Engineer: This site on transcription elongation factor GreAB from Oceanospirillales is helical, with hydrophobic side chains lying among charged and polar ones. How can a nanobody cover the first kind while satisfying the second?

The target: MNKKQLTDQIVSQLQADLEVNIEAANEAREAAVHDESVPETQYDTLGLEASYLAQGQSKRVEELEMNLADYRNMIMREFDQSTALGLSALVTLENEQGEEKHLFIGPAGGGIHIDFESYTVIVITPEAPIGAALIGRHCGDSVALPQGEFEITAVS

The starting nanobody: QVQLVESGGGLVQAGGTLKLSCAASGSTSSIILMAWYRQAPGKQRELVASILMLGYTNYADSVKGRFTISKDNAENTLYLRMNSLKPEDTAVYYCKAYVRRDGLFYAYWGQGTQVTVSS

This is the structural model for those sequences.
Amino acid sequence: MNKKQLTDQIVSQLQADLEVNIEAANEAREAAVHDESVPETQYDTLGLEASYLAQGQSKRVEELEMNLADYRNMIMREFDQSTALGLSALVTLENEQGEEKHLFIGPAGGGIHIDFESYTVIVITPEAPIGAALIGRHCGDSVALPQGEFEITAVS
Amino acid sequence: QVQLVESGGGLVQAGGTLKLSCAASGSTSSIILMAWYRQAPGKQRELVASILMLGYTNYADSVKGRFTISKDNAENTLYLRMNSLKPEDTAVYYCKAYVRRDGLFYAYWGQGTQVTVSS
């Protein structure tokens, strides 16, 4: 899998989420300010609720902007059997039943699923339990996950 | 306040190229996202392409590989270069900007510019 194409898809999803949140915040603000027929007291209450929603979505926008900046600033590394896992690693895990997991260690966007060719890749962050368990490990190591024990069978 | 003025629309034959411009004026330093939308007769307005201040771009599937969005920050001008135009690209194209002010978001629309692609 081409890691540049993978990160482009992750960024595309973060940008789409950002745009959704910007639009929602604008719509919430517009709802708060446009009903001239409502009595002043009732208008103040409805406007306050819509304003709180808009501010909450503005906070989410700021988080997504930081996440996008983190990907812009991330150094894409190459990993092999002698390289300790860290940011930008694409990792394959396999359990004793032969079930595979494909994980990308990214600076943000934990939980994003990317369908790429014949794989689904799940983004994890170093701060998530799975990410913390993987950082510093090598190909061939075992890791304990809630779903059972997995071996690191490929890295790139 | 932000004002948006589109230009560059017109009549072009299928396979042709057009470049749309959207000049932004007013409080443009607060713009965080700009986009092109289009509306064909009898259809709902749809997103065509968007660009963040960070430079990241996004495209509708129907225009990927044919259209390019860009922005000139010095001139506060948004562009849409449209290549390999098809009759189904016929629409009024609108510029949109989102502005962040005091933690809130505001949307501004341009007047639109007509693009007509003949077969």

Analyst: Every structure and outcome here is computed, not measured. Numbering runs sequentially along each chain, with no antibody scheme. Each mutant is compared with the parent sequence, the best design so far.

Engineer: Binder Asn58, in CDR2, only grazes target Ser12, Gln15 and Glu19. Is N58R predicted to bind better?

Analyst: Yes, predicted better, and it becomes the parent sequence. Arg58 lies against target Gln15 and Ala16 and forms a salt bridge with Glu19. Its length and positive charge probably turn a marginal contact into a useful one.

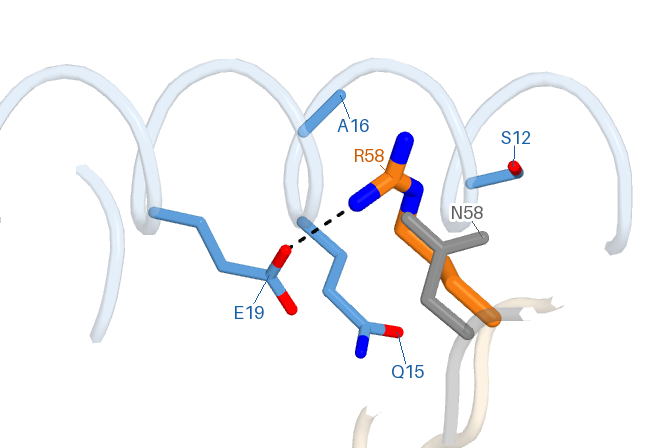
N58R beside target Ser12, Gln15, Ala16 and Glu19, with the old side chain gray, the new one orange and target residues blue. These views use one predicted model apiece and draw its polar contacts as dashes; a bond that most other predictions lack is treated as absent in the text.

Engineer: Binder Leu52 rests on target Gln15 and Leu18. Tyr98, in CDR3, touches target Ile22 and Asn26 and hydrogen-bonds to Glu23. Is L52F/Y98T a predicted improvement?

Analyst: No, a large step backward. Phe52 keeps target Leu18 but trades Gln15 for Glu65 and Leu68, while Thr98 retains only Ile22. Binder Tyr56 and Phe105 also lose contacts. Crowding at 52 or lost reach at 98 could be responsible.

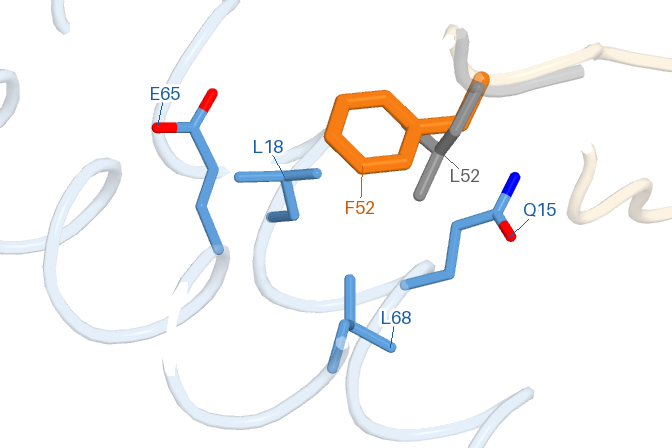
L52F with target Gln15, Leu18, Glu65 and Leu68.

Engineer: What's the likely effect of L52K alone, at that same contact with target Gln15 and Leu18?

Analyst: Likely a large loss in binding, with no reliable pose. Burying a charge against target Leu18 is probably costly.

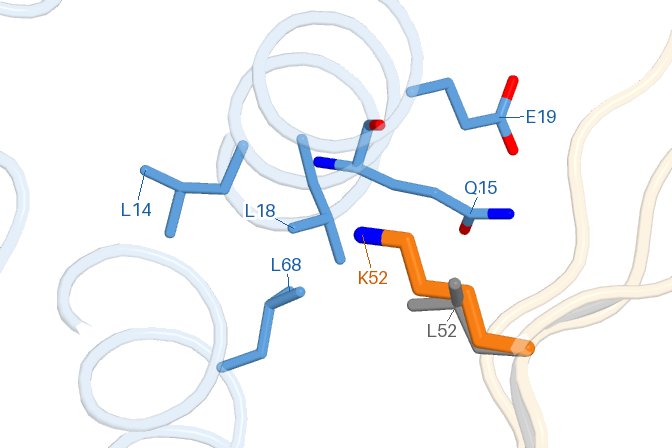
L52K, laid onto the parent's pose, with target Leu14, Gln15, Leu18, Glu19 and Leu68.

Engineer: Binder Tyr56 covers target Val11, Leu68 and Arg72, with hydrogen bonds to Gln15 and the backbone of the latter two. Tyr98 spans target Ile22, Glu23 and Asn26. How does Y56M/Y98E affect binding?

Analyst: Very negatively, most likely; the placement becomes uncertain. Two rings disappear, and Glu98 might repel target Glu23, but the swaps can't be separated.

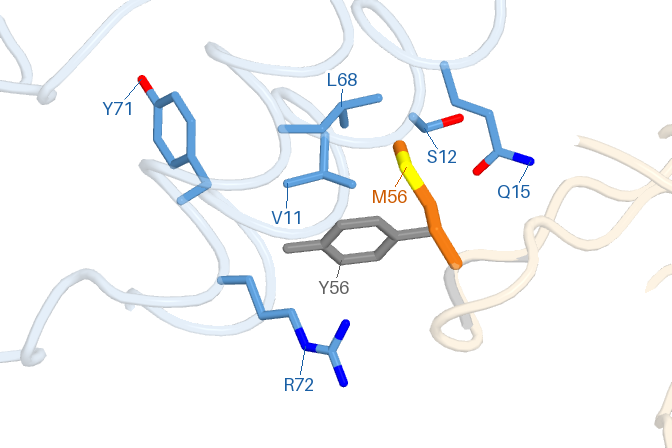
Y56M, laid onto the parent's pose, with target Val11, Ser12, Gln15, Leu68, Tyr71 and Arg72.

Engineer: Binder Leu33, in CDR1, touches target Glu19 and Ile22, and Leu54's backbone hydrogen-bonds to target Arg72. What does L33R/L54D do to affinity?

Analyst: It sharply lowers predicted affinity, and no dependable pose emerges. Both new charges look complementary to their neighbours, but shedding their water may cost more than pairing returns.

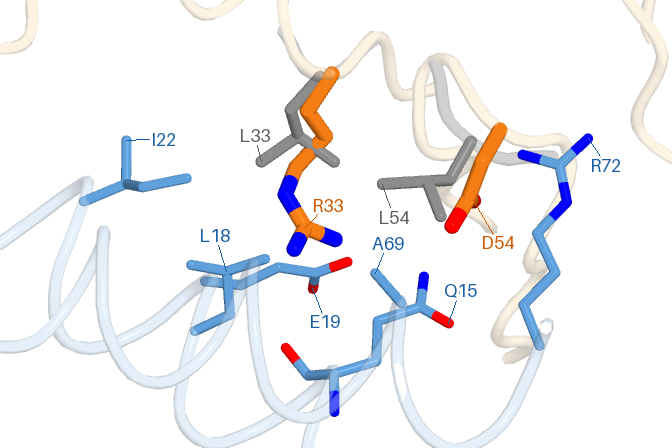
L33R/L54D, laid onto the parent's pose, with target Gln15, Leu18, Glu19, Ile22, Ala69 and Arg72.

Engineer: Binder Tyr106 leans on target Arg29, and Leu54 has that backbone bond. Is L54Y/Y106R predicted to be the better binder?

Analyst: No, predicted worse. Tyr54 touches target Arg72 but loses the hydrogen bond, and Arg106 puts a positive charge against target Arg29. Either could hurt.

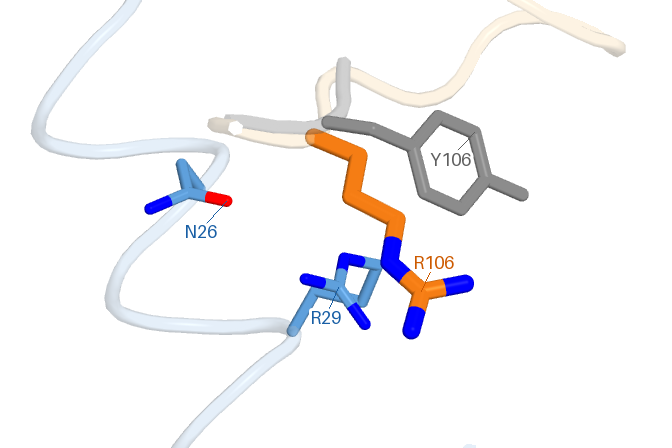
Y106R with target Asn26 and Arg29.

Engineer: L33H/Y106E changes the binder's contacts with target Glu19 and Ile22, and with Arg29. Is it a predicted improvement?

Analyst: No, a big step backward, with no trustworthy pose. Offering target Arg29 an opposite charge isn't enough in this pairing. Polar His33 may fit poorly, or the ring at 106 may be missed.

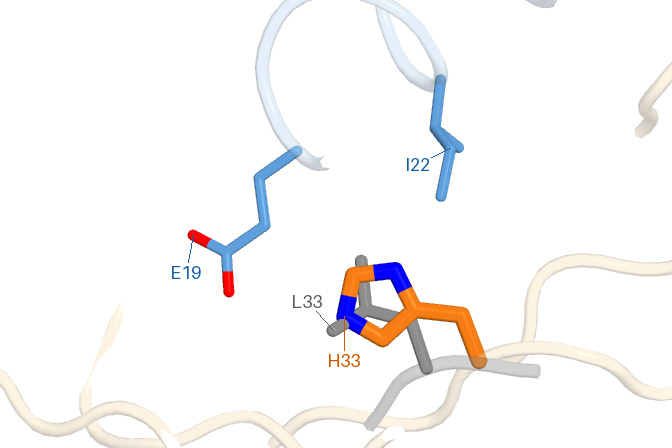
L33H with target Glu19 and Ile22.

Engineer: Binder Ser50 hydrogen-bonds to target Glu19, and Leu54's backbone to Arg72. What's the likely effect of S50R/L54E?

Analyst: Likely a heavy loss, without a settled pose. Arginine may be too large for serine's space, especially with binder Arg58 already at Glu19, though Glu54 could also be responsible.

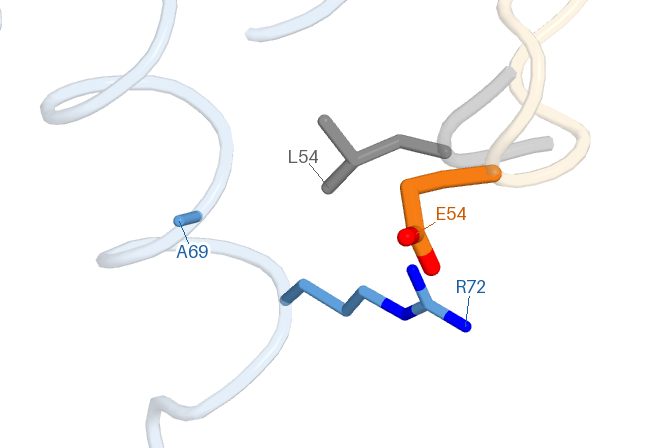
L54E, laid onto the parent's pose, with target Ala69 and Arg72.

Engineer: Binder Phe105 sits among target Ile22, Ala25, Asn26, Ser58 and Val61, its backbone bonded to Arg29. Tyr56 covers target Val11, Leu68 and Arg72. What impact does Y56L/F105M have?

Analyst: Strongly negative, most likely. Leu56 loses target Arg72 and its hydrogen bonds, while Met105 loses target Ser58 and Val61. The rings seem to span surfaces that these replacements cannot.

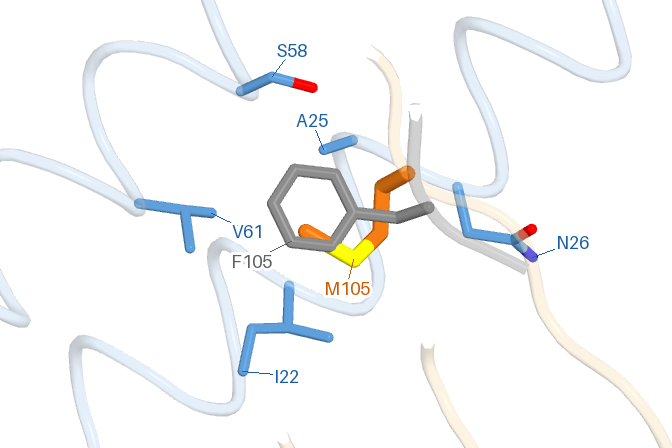
F105M with target Ile22, Ala25, Asn26, Ser58 and Val61.

Engineer: Binder Gly103 makes a backbone hydrogen bond to target Ser58, and Leu33 touches Glu19 and Ile22. What does L33V/G103Y do to affinity?

Analyst: It raises predicted affinity, and both swaps join the parent sequence. Val33 keeps only target Glu19. Tyr103 gives up the Ser58 bond but lies across target Ala54 and Gln55 and hydrogen-bonds to Ser51. That added surface is a plausible cause, though neither swap is isolated.

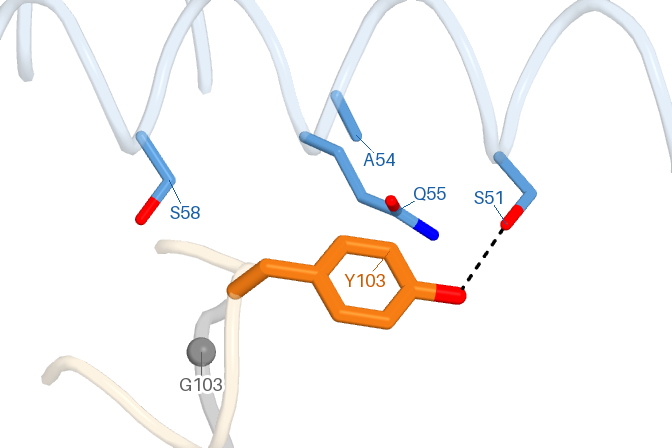
G103Y with target Ser51, Ala54, Gln55 and Ser58.

Engineer: Y103G/F105I alters those new contacts and the ring against target Ile22, Ala25, Ser58 and Val61. Is it predicted to bind better?

Analyst: No, predicted far worse, with no convincing placement. Earlier designs tolerate Gly103, which casts suspicion on branched Ile105, but removing both rings may compound the loss.

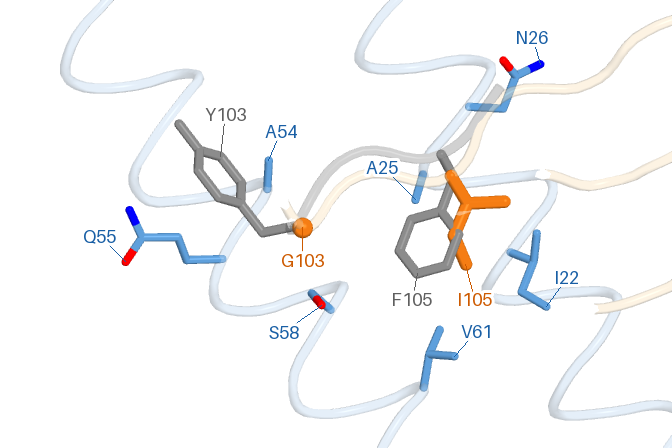
Y103G/F105I, laid onto the parent's pose, with target Ile22, Ala25, Asn26, Ala54, Gln55, Ser58 and Val61.

Engineer: Binder Ser50 now hydrogen-bonds to target Gln15 and Glu19, while Tyr98 touches Ile22 and bonds to Glu23. Is S50D/Y98A a predicted improvement?

Analyst: No, a major step backward, and the pose is unresolved. Asp50 would presumably repel target Glu19, and Ala98 lacks both tyrosine's reach and its hydroxyl.

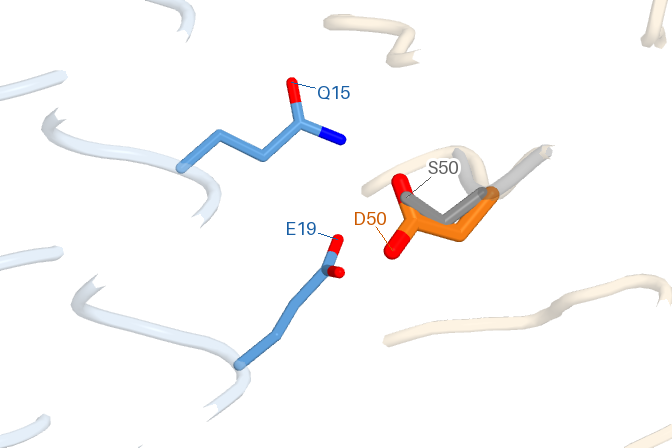
S50D, laid onto the parent's pose, with target Gln15 and Glu19.

Engineer: Binder Tyr56 covers target Val11, Leu68 and Arg72, bonding to the backbone of the last two. What's the likely effect of Y56F?

Analyst: Likely no real change, so the parent sequence stays. Phe56 loses those bonds but covers the same three residues, and its backbone bonds to target Gln15. The hydroxyl appears dispensable.

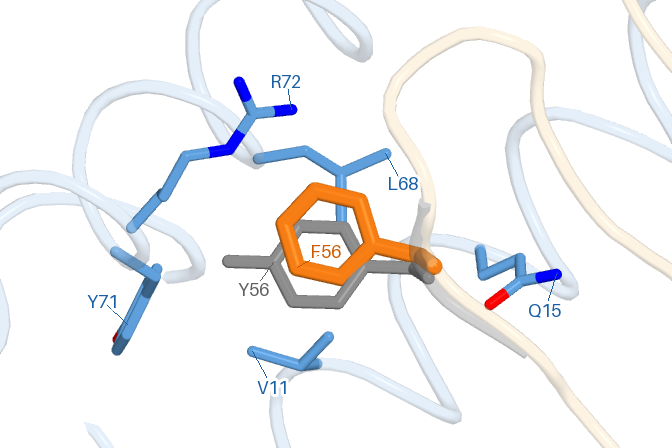
Y56F with target Val11, Gln15, Leu68, Tyr71 and Arg72.

Engineer: Binder Met53 has no lasting target contact. How does M53S/Y56F, which also changes that same tyrosine, affect binding?

Analyst: Positively, most likely, and both swaps are kept. Phe56 makes the contacts just described, Ser53 has no steady partner, and binder Leu54 shifts from target Leu68 to Glu65. Since Y56F alone is neutral, M53S seems to matter, at least in this combination. The contacts don't explain why.

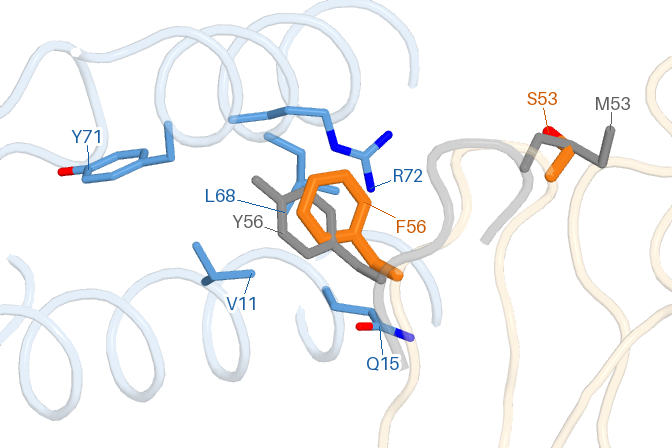
M53S/Y56F with target Val11, Gln15, Leu68, Tyr71 and Arg72.

Engineer: Binder Ser29, in CDR1, also lacks a steady target contact. What does S29D do to affinity?

Analyst: Nothing meaningful; predicted affinity holds steady, and Ser29 stays. Asp29 finds no partner either, probably facing solvent.

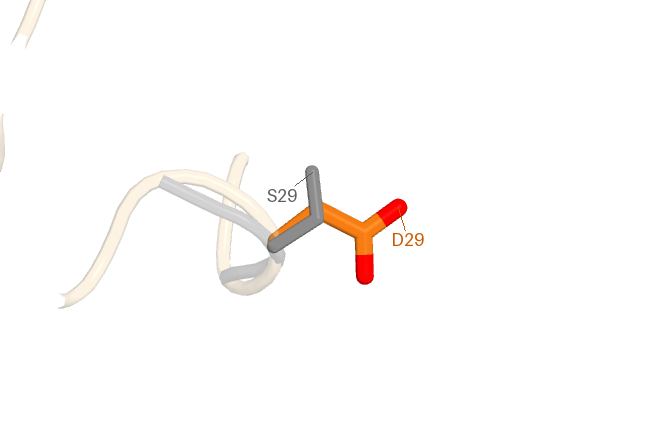
S29D, with no target residue close enough to draw.

Engineer: Which design comes out best?

Analyst: The one carrying L33V/M53S/Y56F/N58R/G103Y. It is predicted to bind far better than the start, with a confidently modelled interface.

Its sequence: QVQLVESGGGLVQAGGTLKLSCAASGSTSSIIVMAWYRQAPGKQRELVASILSLGFTRYADSVKGRFTISKDNAENTLYLRMNSLKPEDTAVYYCKAYVRRDYLFYAYWGQGTQVTVSS

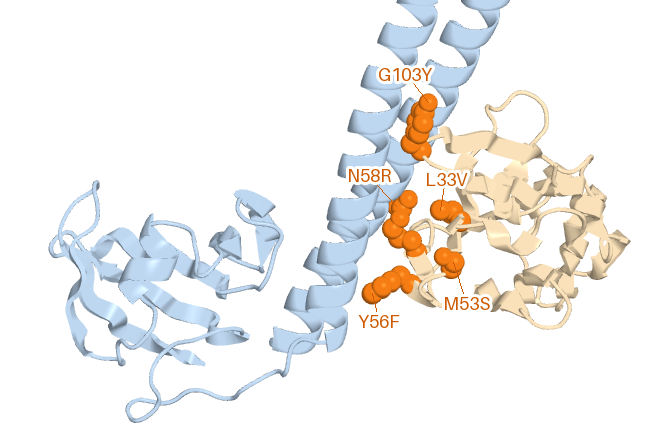
The final complex, target pale blue and binder pale orange, with side chains that differ from the start as orange spheres.

Engineer: What does this target want from a binder?

Analyst: The predictions favor aromatic rings at binder 56, over target Val11, Leu68 and Arg72; at 105, between Ile22 and Val61; and at 98, where tyrosine also bonds to Glu23. Tyr103, introduced with Val33, extends coverage to target Ala54 and Gln55. Binder Leu52 suits target Leu18, and small Ser53 is favored alongside Phe56.

For the target's acids, they favor binder Arg58 and Ser50 at Glu19, with Lys96 at Glu23 and Arg100 at Glu65 as modelled but unvaried salt bridges. They disfavor a charge at binder 52, removing the rings, and charged replacements at 33, 50, 54 or 106, though most of that evidence comes from paired swaps. A nearby opposite charge alone is not enough to justify a swap.